User: What surface of the target does this binder cover?

The target is a bacterial DUF4142 domain-containing protein: MIILVSFFAFLGYVSTSYAHCDTLDGPVVESARKALASGDVTPVLKWIAASDEEAIRSAFQKTMEVRSINTQARELADMYFFETLVRIHRANEGALYTGLKPGTEVDPAVALADKALASGSVDKLTDVLTEAMAKRIQELFQKTLEAQKHADESVGAGRQFVEHYVNFTHFAEKAHALIKGTAGGHSH

The starting design is a 90-residue minibinder: GIEELERLIGDLKETLRRHRAGEIDAEEAADKLMILLLAFQDDIEPAVERAMEEFAYEAYPQGVTDDEMEAFIEGLIGHFEEKLRERRAQ

Modelled complex:
């Protein structure tokens, strides 16, 4: 099955840090499903500020009225409530709301870190990152070395070598800075 | 290049062999795919990169069957073998 291009924000307003709060399988939407199933808004109120409770109660009541009409109305009304709740929740966090996500788009490194905490062992995260680092350095080096053999044959070959040399040395510099901790002090 | 594709294909075949032999499970095979994606990122098309990321994510928290893992790796091998044949014909 071909999945079309993601509509993730290209504009630099990407929300961060609160994994699963913006997803259809996350804890905010889970609370909303419980509330709609029971007819009781209370389970969602913990996700919003007291000043927003009236807006959420109003949205919930509207959703409950519309969702009773038919299956198609239920699906639409429920989605309206999920988006309203998550939007208000993200606004209370001071974060941009960029839409509900299906929940399968968690960064693989974050998934490994969560698994490490759950299991009490960081071995998988450590092994994946260190092996990937080693292989990446070797591939960048090999490309540079291969281009170096031909660097004096033409201006074009020289430019290819310089490109690979820059990629290799910049990667080494960034990896060193990451481990040393200076990358965080270089924020901009 | 040709040498990078040959190394990538070889590593994919070794991962598949180890999984079929029971030496690694589906999660360990997904770990190897993530490593190869990161190491060979310059030789992997963006659409394939995305497919590898999405598949690796499903293997960790959401589960992947042995058959699904092997079918995905076989598809990757076929894709990169065709790419290699095209490069060698140039």
């Amino acid at each position: 099955m071909i999945i079309l291009v993601s509509f993730f924000a290209f504009l630099g307003y990407v929300s961060t840090s609160y994994a699963h709060c913006d997803t259809l399988d996350g804890p905010v939407v889970e609370s909303a499903r419980k509330a709609l199933a029971s007819g009781d808004v209370t389970p969602v109120l913990k996700w919003i500020a007291a000043s927003d409770e009236e807006a959420i109660r109003s949205a919930f009541q509207k959703t409950m009225e519309v969702r009773s009409i038919n299956t198609q109305a239920r699906e639409l009304a429920d989605m309206y409530f999920f988006e309203t709740l998550v939007r208000i929740h993200r606004a209370n966090e001071g974060a941009l709301y960029t839409g509900l996500k299906p929940g399968t788009e968690v960064d693989p490194a974050v998934a490994l870190a969560d698994k490490a905490l759950a299991s009490g062992s960081v071995d998988k995260l450590t092994d994946v990152l260190t092996e990937a680092m080693a292989k990446r350095i070797q591939e960048l080096f090999q490309k540079t070395l291969e281009a170096q053999k031909h660097a004096d044959e033409s201006v074009g070959a020289g430019r290819q070598f310089v490109e690979h040399y820059v990629n290799f040395t910049h990667f080494a510099e960034k990896a060193h800075a990451l481990i040393k901790g200076t990358a965080g002090g270089h924020s901009h | 290049g040709i040498e990078e594709l040959e190394r990538l294909i070889g590593d994919l075949k070794e991962t598949l062999r180890r999984h079929r032999a029971g030496e690694i499970d589906a999660e360990e095979a997904a770990d190897k795919l993530m490593i190869l994606l990161l190491a060979f990122q310059d030789d992997i098309e963006p659409a394939v990169e995305r497919a590898m990321e999405e598949f690796a994510y499903e293997a960790y928290p959401q589960g992947v069957t042995d058959d699904e893992m092997e079918a995905f790796i076989e598809g990757l091998i076929g894709h990169f073998e065709e790419k290699l044949r095209e490069r060698r014909a140039q």

Expert: It covers a mostly helical surface, where a nonpolar patch of proline, alanine, leucine and valine lies beside a stretch rich in lysine, arginine and glutamate. All structures and outcomes here are computed rather than measured, and real binding may differ.

User: Should the first candidate, with Q41→T in a binder loop and G75→D in helix 4, bind worse than the starting design?

Expert: Yes, it is predicted to bind far worse. Binder Q41 rests against target R136, while G75 has no lasting contact with the target. The mutant cannot be placed reliably on the target, and this pair alone cannot show which mutation is responsible.

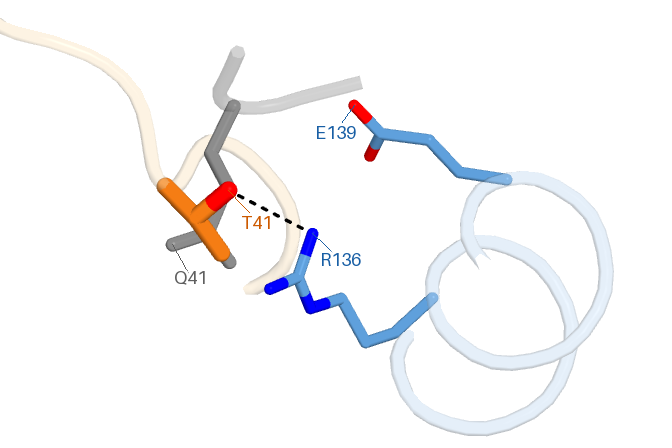
Binder Q41→T near target R136 and E139, with the old side chain gray, the new one orange and target residues blue. Here and below, any dashes link polar atoms that lie close in one sampled model; some don't hold up in repeat predictions, and the text doesn't count them.

User: Is A39→D, in binder helix 2, an improvement?

Expert: No, a large predicted regression. Binder A39 sits against target K135, and its backbone hydrogen-bonds to target R136. No dependable complex emerges with aspartate. Despite the positive neighbours, the site may be too tight for a larger group that prefers to stay hydrated.

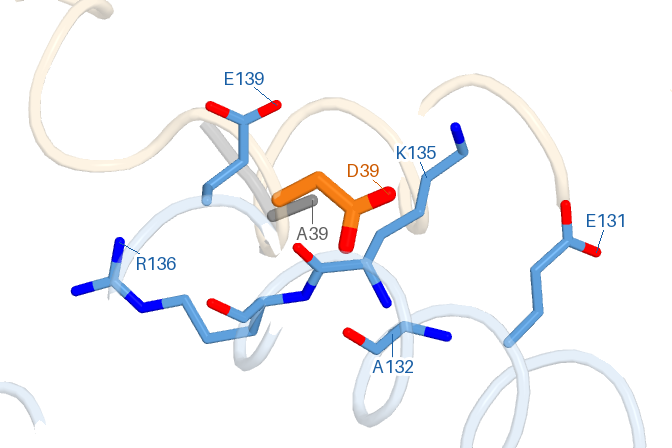
Binder A39→D, overlaid on the earlier pose, near target A132, K135 and R136.

User: Does L36→K, in the same helix, strengthen the binder's hold?

Expert: No, modelled binding gets much weaker. Binder L36 lies against target K135, whose long hydrocarbon stem can suit a nonpolar partner. A lysine here would plausibly repel it, though the candidate's placement is too uncertain to confirm that.

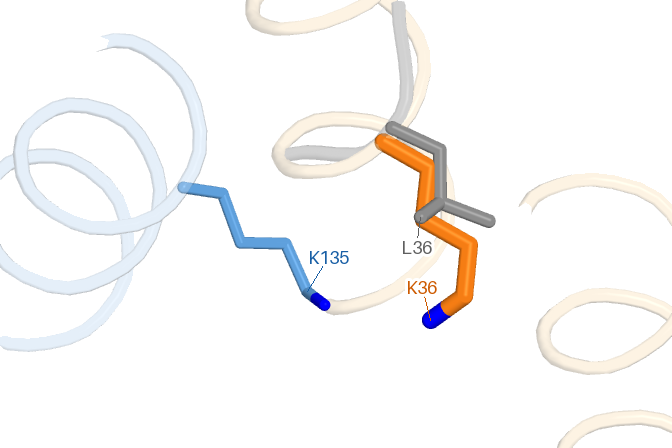
Binder L36→K, overlaid on the earlier pose, beside target K135.

User: Should D42→Y, in the loop after helix 2, make binding worse?

Expert: Yes, far worse in the prediction. Binder D42 forms salt bridges with target R136 and K143. Tyrosine yields no trustworthy arrangement, probably because it puts a bulky neutral ring where a negative charge pairs with both.

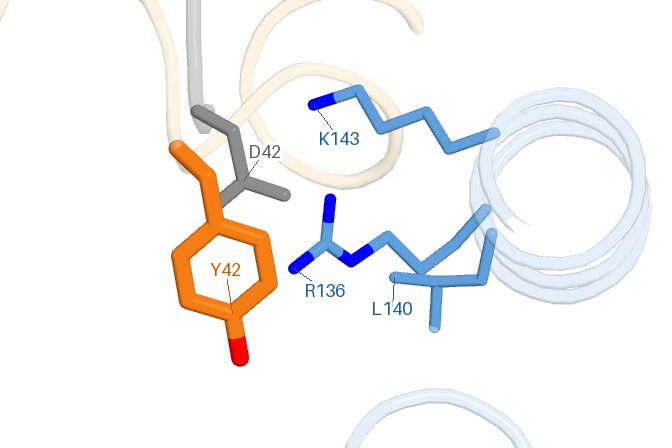
Binder D42→Y, overlaid on the earlier pose, near target R136, L140 and K143.

User: Does R7→K, in binder helix 1, represent an improvement?

Expert: No, it is computed to be a large step back. Binder R7 makes a salt bridge with target E139, and with lysine the binding mode becomes uncertain. The charge is unchanged, so arginine's reach or its broad hydrogen-bonding tip may matter in this sequence.

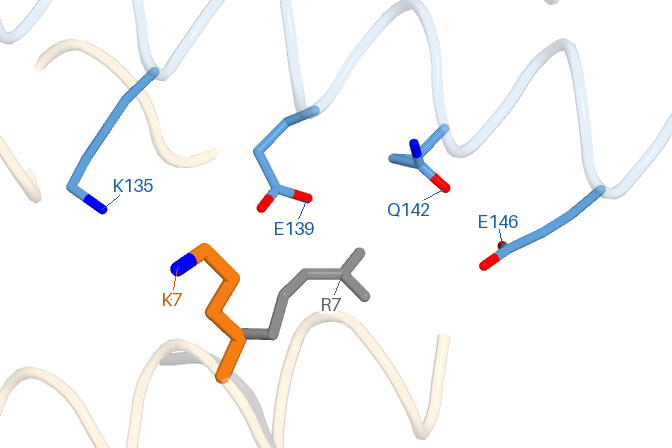
Binder R7→K, overlaid on the earlier pose, near target K135, E139 and Q142.

User: Does E27→Q, in helix 2, tighten the binder's grip?

Expert: No, predicted binding stays roughly where it is. The salt bridge from binder E27 to target K115 becomes a hydrogen bond, and the binder shifts. A neutral polar partner seems sufficient here, but the mutation is not kept.

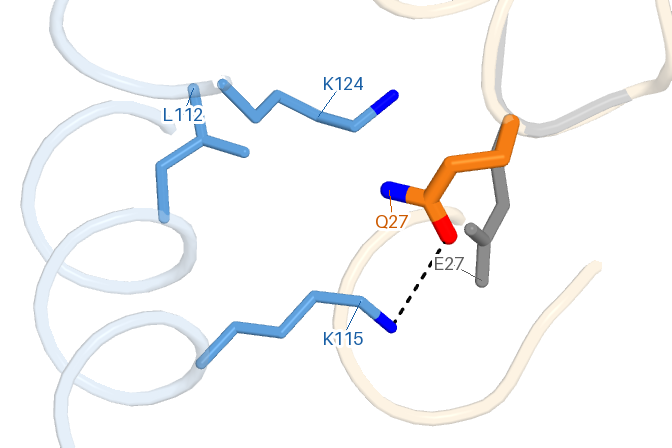
Binder E27→Q near target K115 and K124, with the old binder overlaid on the new pose.

User: Should the loop mutation Q41→T, on its own, bind worse than the starting design?

Expert: Yes, it is expected to bind far worse. Glutamine leans on target R136, whereas threonine leaves the binder without a reliable placement. This mutation is therefore damaging even without G75→D. Threonine branches close to the backbone and may distort the loop.

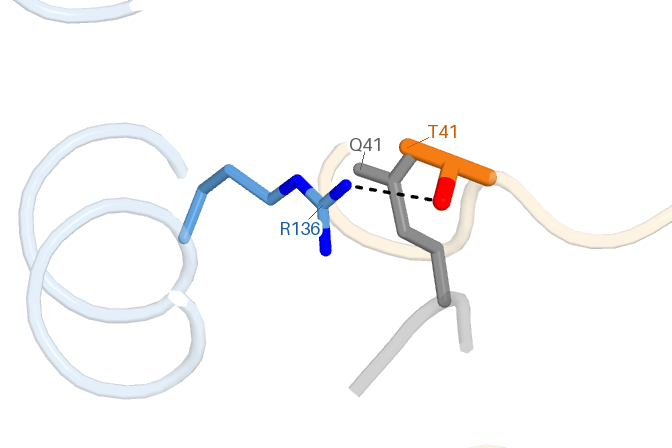
Binder Q41→T beside target R136.

User: Is I35→R, in binder helix 2, an improvement?

Expert: No, a large computed regression. Binder I35 nestles among target V128, E131, A132 and K135. Arginine gives no convincing complex, presumably because a long, charged side chain fits poorly where a compact hydrophobic one covers the target helix.

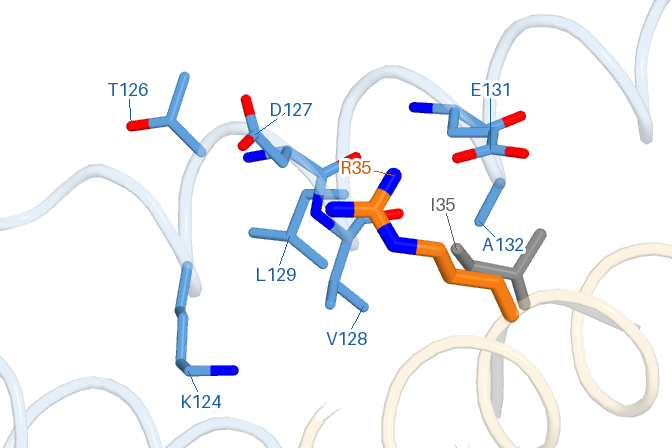
Binder I35→R, overlaid on the earlier pose, near target V128, E131 and A132.

User: Does E4→Q, in helix 1, strengthen the binder's hold?

Expert: Yes, it strengthens predicted binding. Binder E4 touches target K143 but lies near the like charges of target E139 and E146. Glutamine keeps the K143 contact and hydrogen-bonds to E139. The binder shifts and loses its A39 backbone bond to target R136, a cost that relief of repulsion probably outweighs. This candidate becomes the parent sequence, the one that further mutations build on.

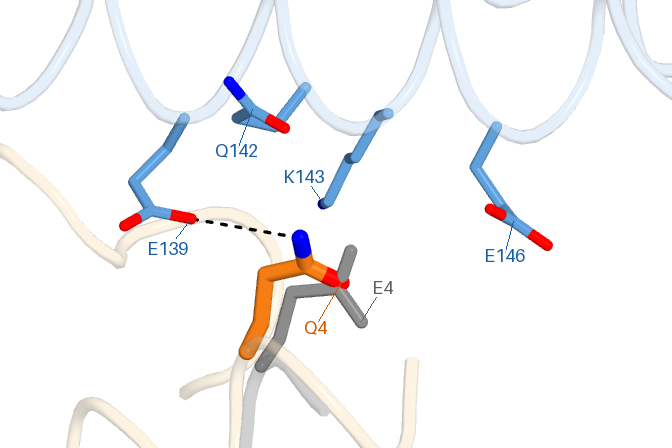
Binder E4→Q near target E139, K143 and E146.

User: Should E53→N, in binder helix 3, bind worse than this parent sequence?

Expert: Yes, far worse by prediction. Binder E53 only grazes target P108, and the asparagine candidate cannot be positioned with confidence. So faint a contact does not explain so large a loss.

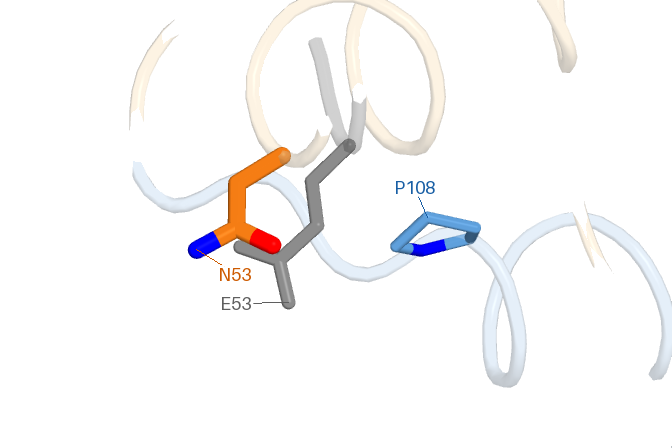
Binder E53→N, overlaid on the earlier pose, near target P108.

User: Is Q4→E in helix 1, together with Q41→S in the loop, an improvement?

Expert: No, a predicted regression. Binder position 4 still touches target K143 but trades its hydrogen bond with target E139 for a meeting of like charges. Binder S41 hydrogen-bonds to target R136, which glutamine rests against, and the binder moves. Restored repulsion fits the earlier result at position 4, while serine's own effect is not isolated.

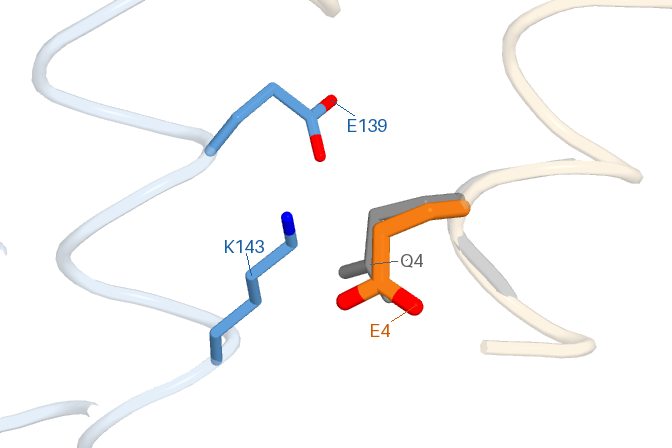
Binder Q4→E near target E139 and K143, with the old binder overlaid on the new pose.

User: Do M34→Y in helix 2 and A56→I in helix 3 strengthen the binder's grip?

Expert: Yes, together they strengthen modelled binding. Like methionine, binder Y34 contacts target P108, L112 and V128, and it adds a hydrogen bond to the backbone of target A109. Binder I56 meets P108 as alanine does, with a larger nonpolar surface, and the bond from binder A39 to target R136 returns. Fuller coverage of the nonpolar patch may explain the gain, though neither mutation can be credited alone. Both join the parent sequence.

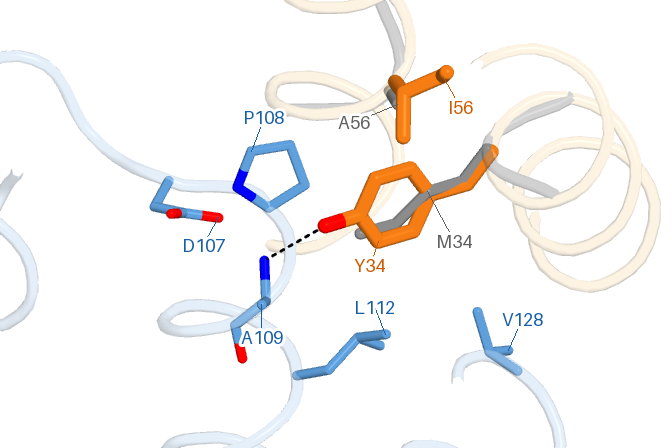
Binder M34→Y and A56→I near target P108, A109, L112 and V128, with the old binder overlaid on the new pose.

User: Should R50→S, in binder helix 3, make binding worse?

Expert: No, it is expected to bind about as well as the parent sequence. Neither arginine nor serine engages the target consistently, which fits the lack of change. R50 stays.

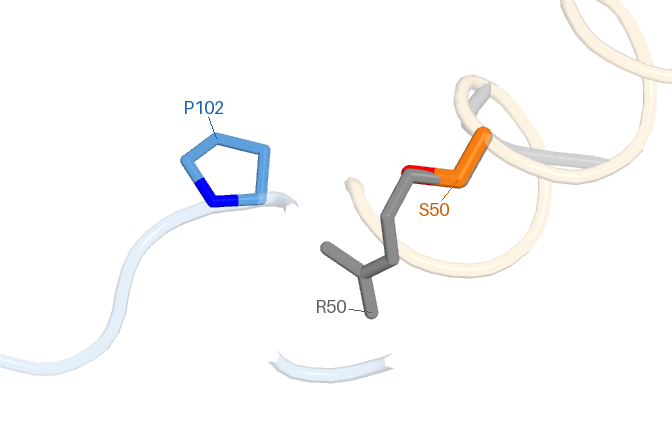
Binder R50→S and target P102, with the old binder overlaid on the new pose.

User: Does R7→M in helix 1, with F40→D in helix 2, improve on the parent sequence?

Expert: No, computed binding declines. Methionine gives up the salt bridge from binder R7 to target E139. Binder F40 lies across target K135 and E139, whereas aspartate brings a like charge near E139. The binder shifts, its L36 leaves target K135, and its A39 and Q41 lose their contacts with target R136. Either mutation could contribute, since both make a poorer partner for E139.

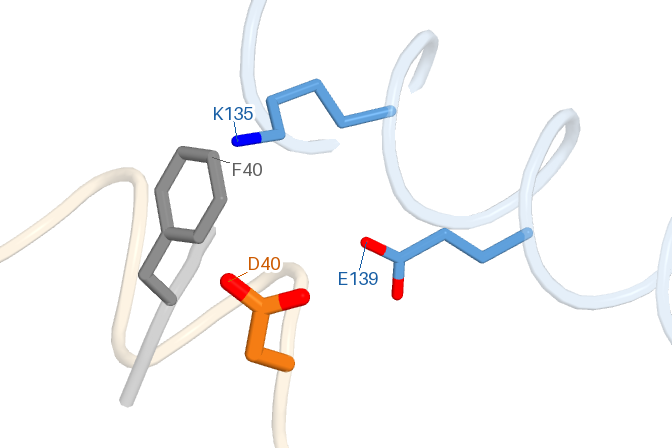
Binder F40→D near target K135 and E139.

User: Does P61→K, in helix 3, strengthen the binder's hold?

Expert: Yes, binding is predicted to be stronger. Binder P61 makes no persistent contact, while lysine reaches target A111 and forms a salt bridge with target D114. These additions probably account for the gain, and replacing proline may also steady the helix. K61 is carried forward in the parent sequence.

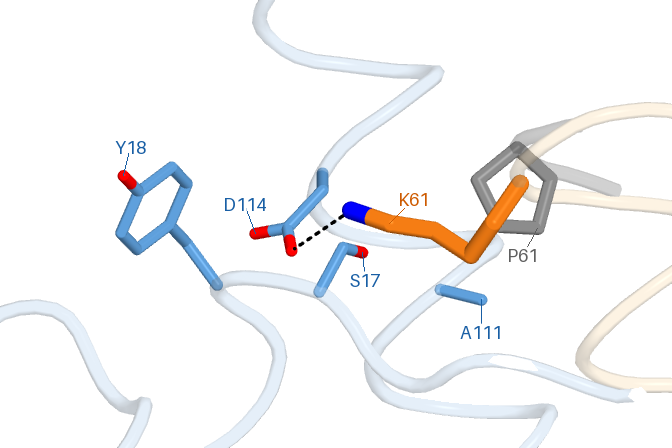
Binder P61→K near target A111 and D114, with the old binder overlaid on the new pose.

User: Should a candidate with Y34→R in helix 2 and E58→L in helix 3 bind worse?

Expert: Yes, it is modelled as far worse than the parent sequence. Binder R34 still meets target P108 and V128 and gains a salt bridge with D107, but loses tyrosine's contacts with L112 and A109, including the backbone hydrogen bond. Binder position 58 has no regular partner before or after.

As the binder repositions, its Q4 gains a hydrogen bond to target E139 and its I35 meets target K135, while its F40 leaves K135 and its Y57 leaves target D107. A charge on the nonpolar patch is the likelier cause, although an effect of E58→L cannot be excluded.

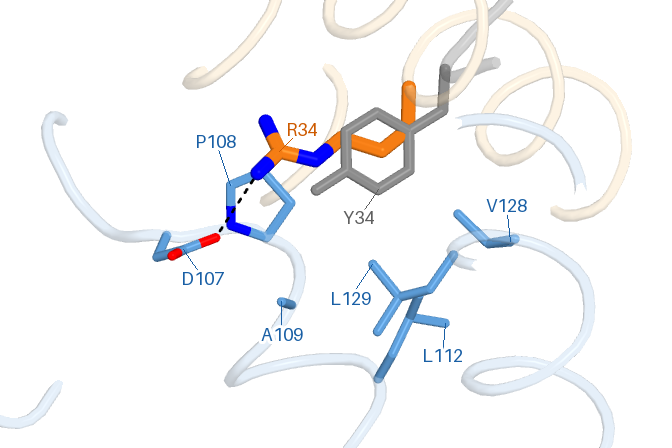
Binder Y34→R near target D107, P108, A109, L112 and V128.

User: Is Y57→F, in binder helix 3, an improvement?

Expert: No, predicted binding is neither better nor worse. Both rings cover target V106, D107, P108 and A111, suggesting that the hydroxyl adds little. The parent sequence keeps tyrosine.

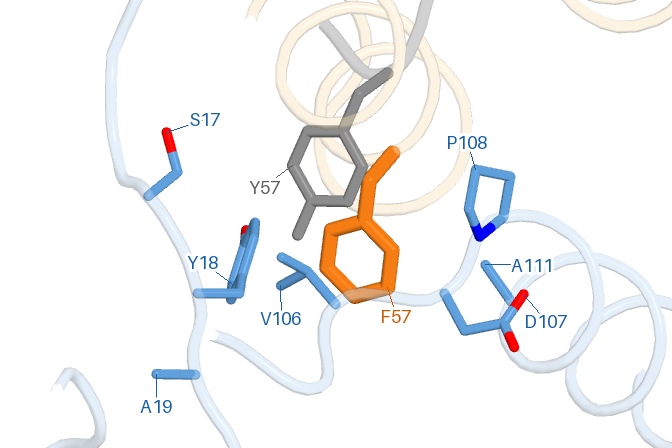
Binder Y57→F near target V106, D107, P108 and A111.

User: Which design comes out best overall?

Expert: The one carrying E4→Q, M34→Y, A56→I and P61→K. It is predicted to bind far better than the start, with a confidently modelled interface.

Its sequence is: GIEQLERLIGDLKETLRRHRAGEIDAEEAADKLYILLLAFQDDIEPAVERAMEEFIYEAYKQGVTDDEMEAFIEGLIGHFEEKLRERRAQ

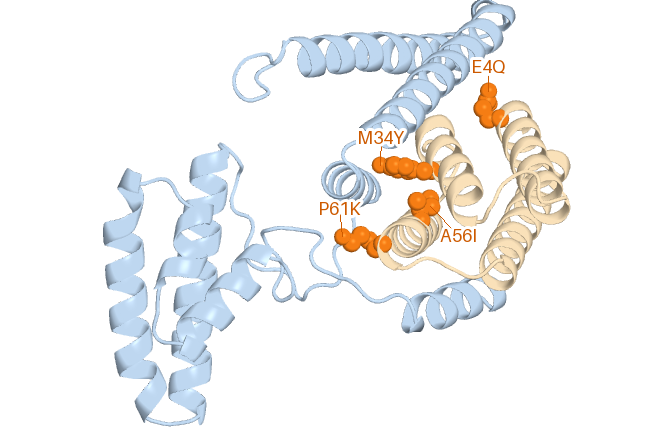
The whole final complex, with the target pale blue, the binder pale orange and side chains that differ from the start as orange spheres.

User: What does this target want from a binder?

Expert: The predictions favor a largely nonpolar face on binder helix 2. Y34 covers target P108, L112 and V128 and bonds to the A109 backbone, while hydrophobic I35, L36, L38 and F40 and a small A39 follow the target helix from V128 to E139. Binder helix 3 extends the coverage around target P108 with I56, Y60 and an aromatic ring at 57.

Around that face, they favor matched charges: binder R7 for target E139, binder D42 for target R136 and K143, and binder K61 for target D114. Neutral glutamine suits binder position 4, probably by avoiding repulsion, since its hydrogen bond is absent from the final complex. Binder position 27 tolerates glutamine, and 50 tolerates serine.

The predictions argue against charged replacements at binder positions 35, 36 and 39 and, on evidence from paired mutations only, at 34 and 40. They also disfavor glutamate at 4, tyrosine at 42, and the mild-looking R7→K, Q41→T and E53→N.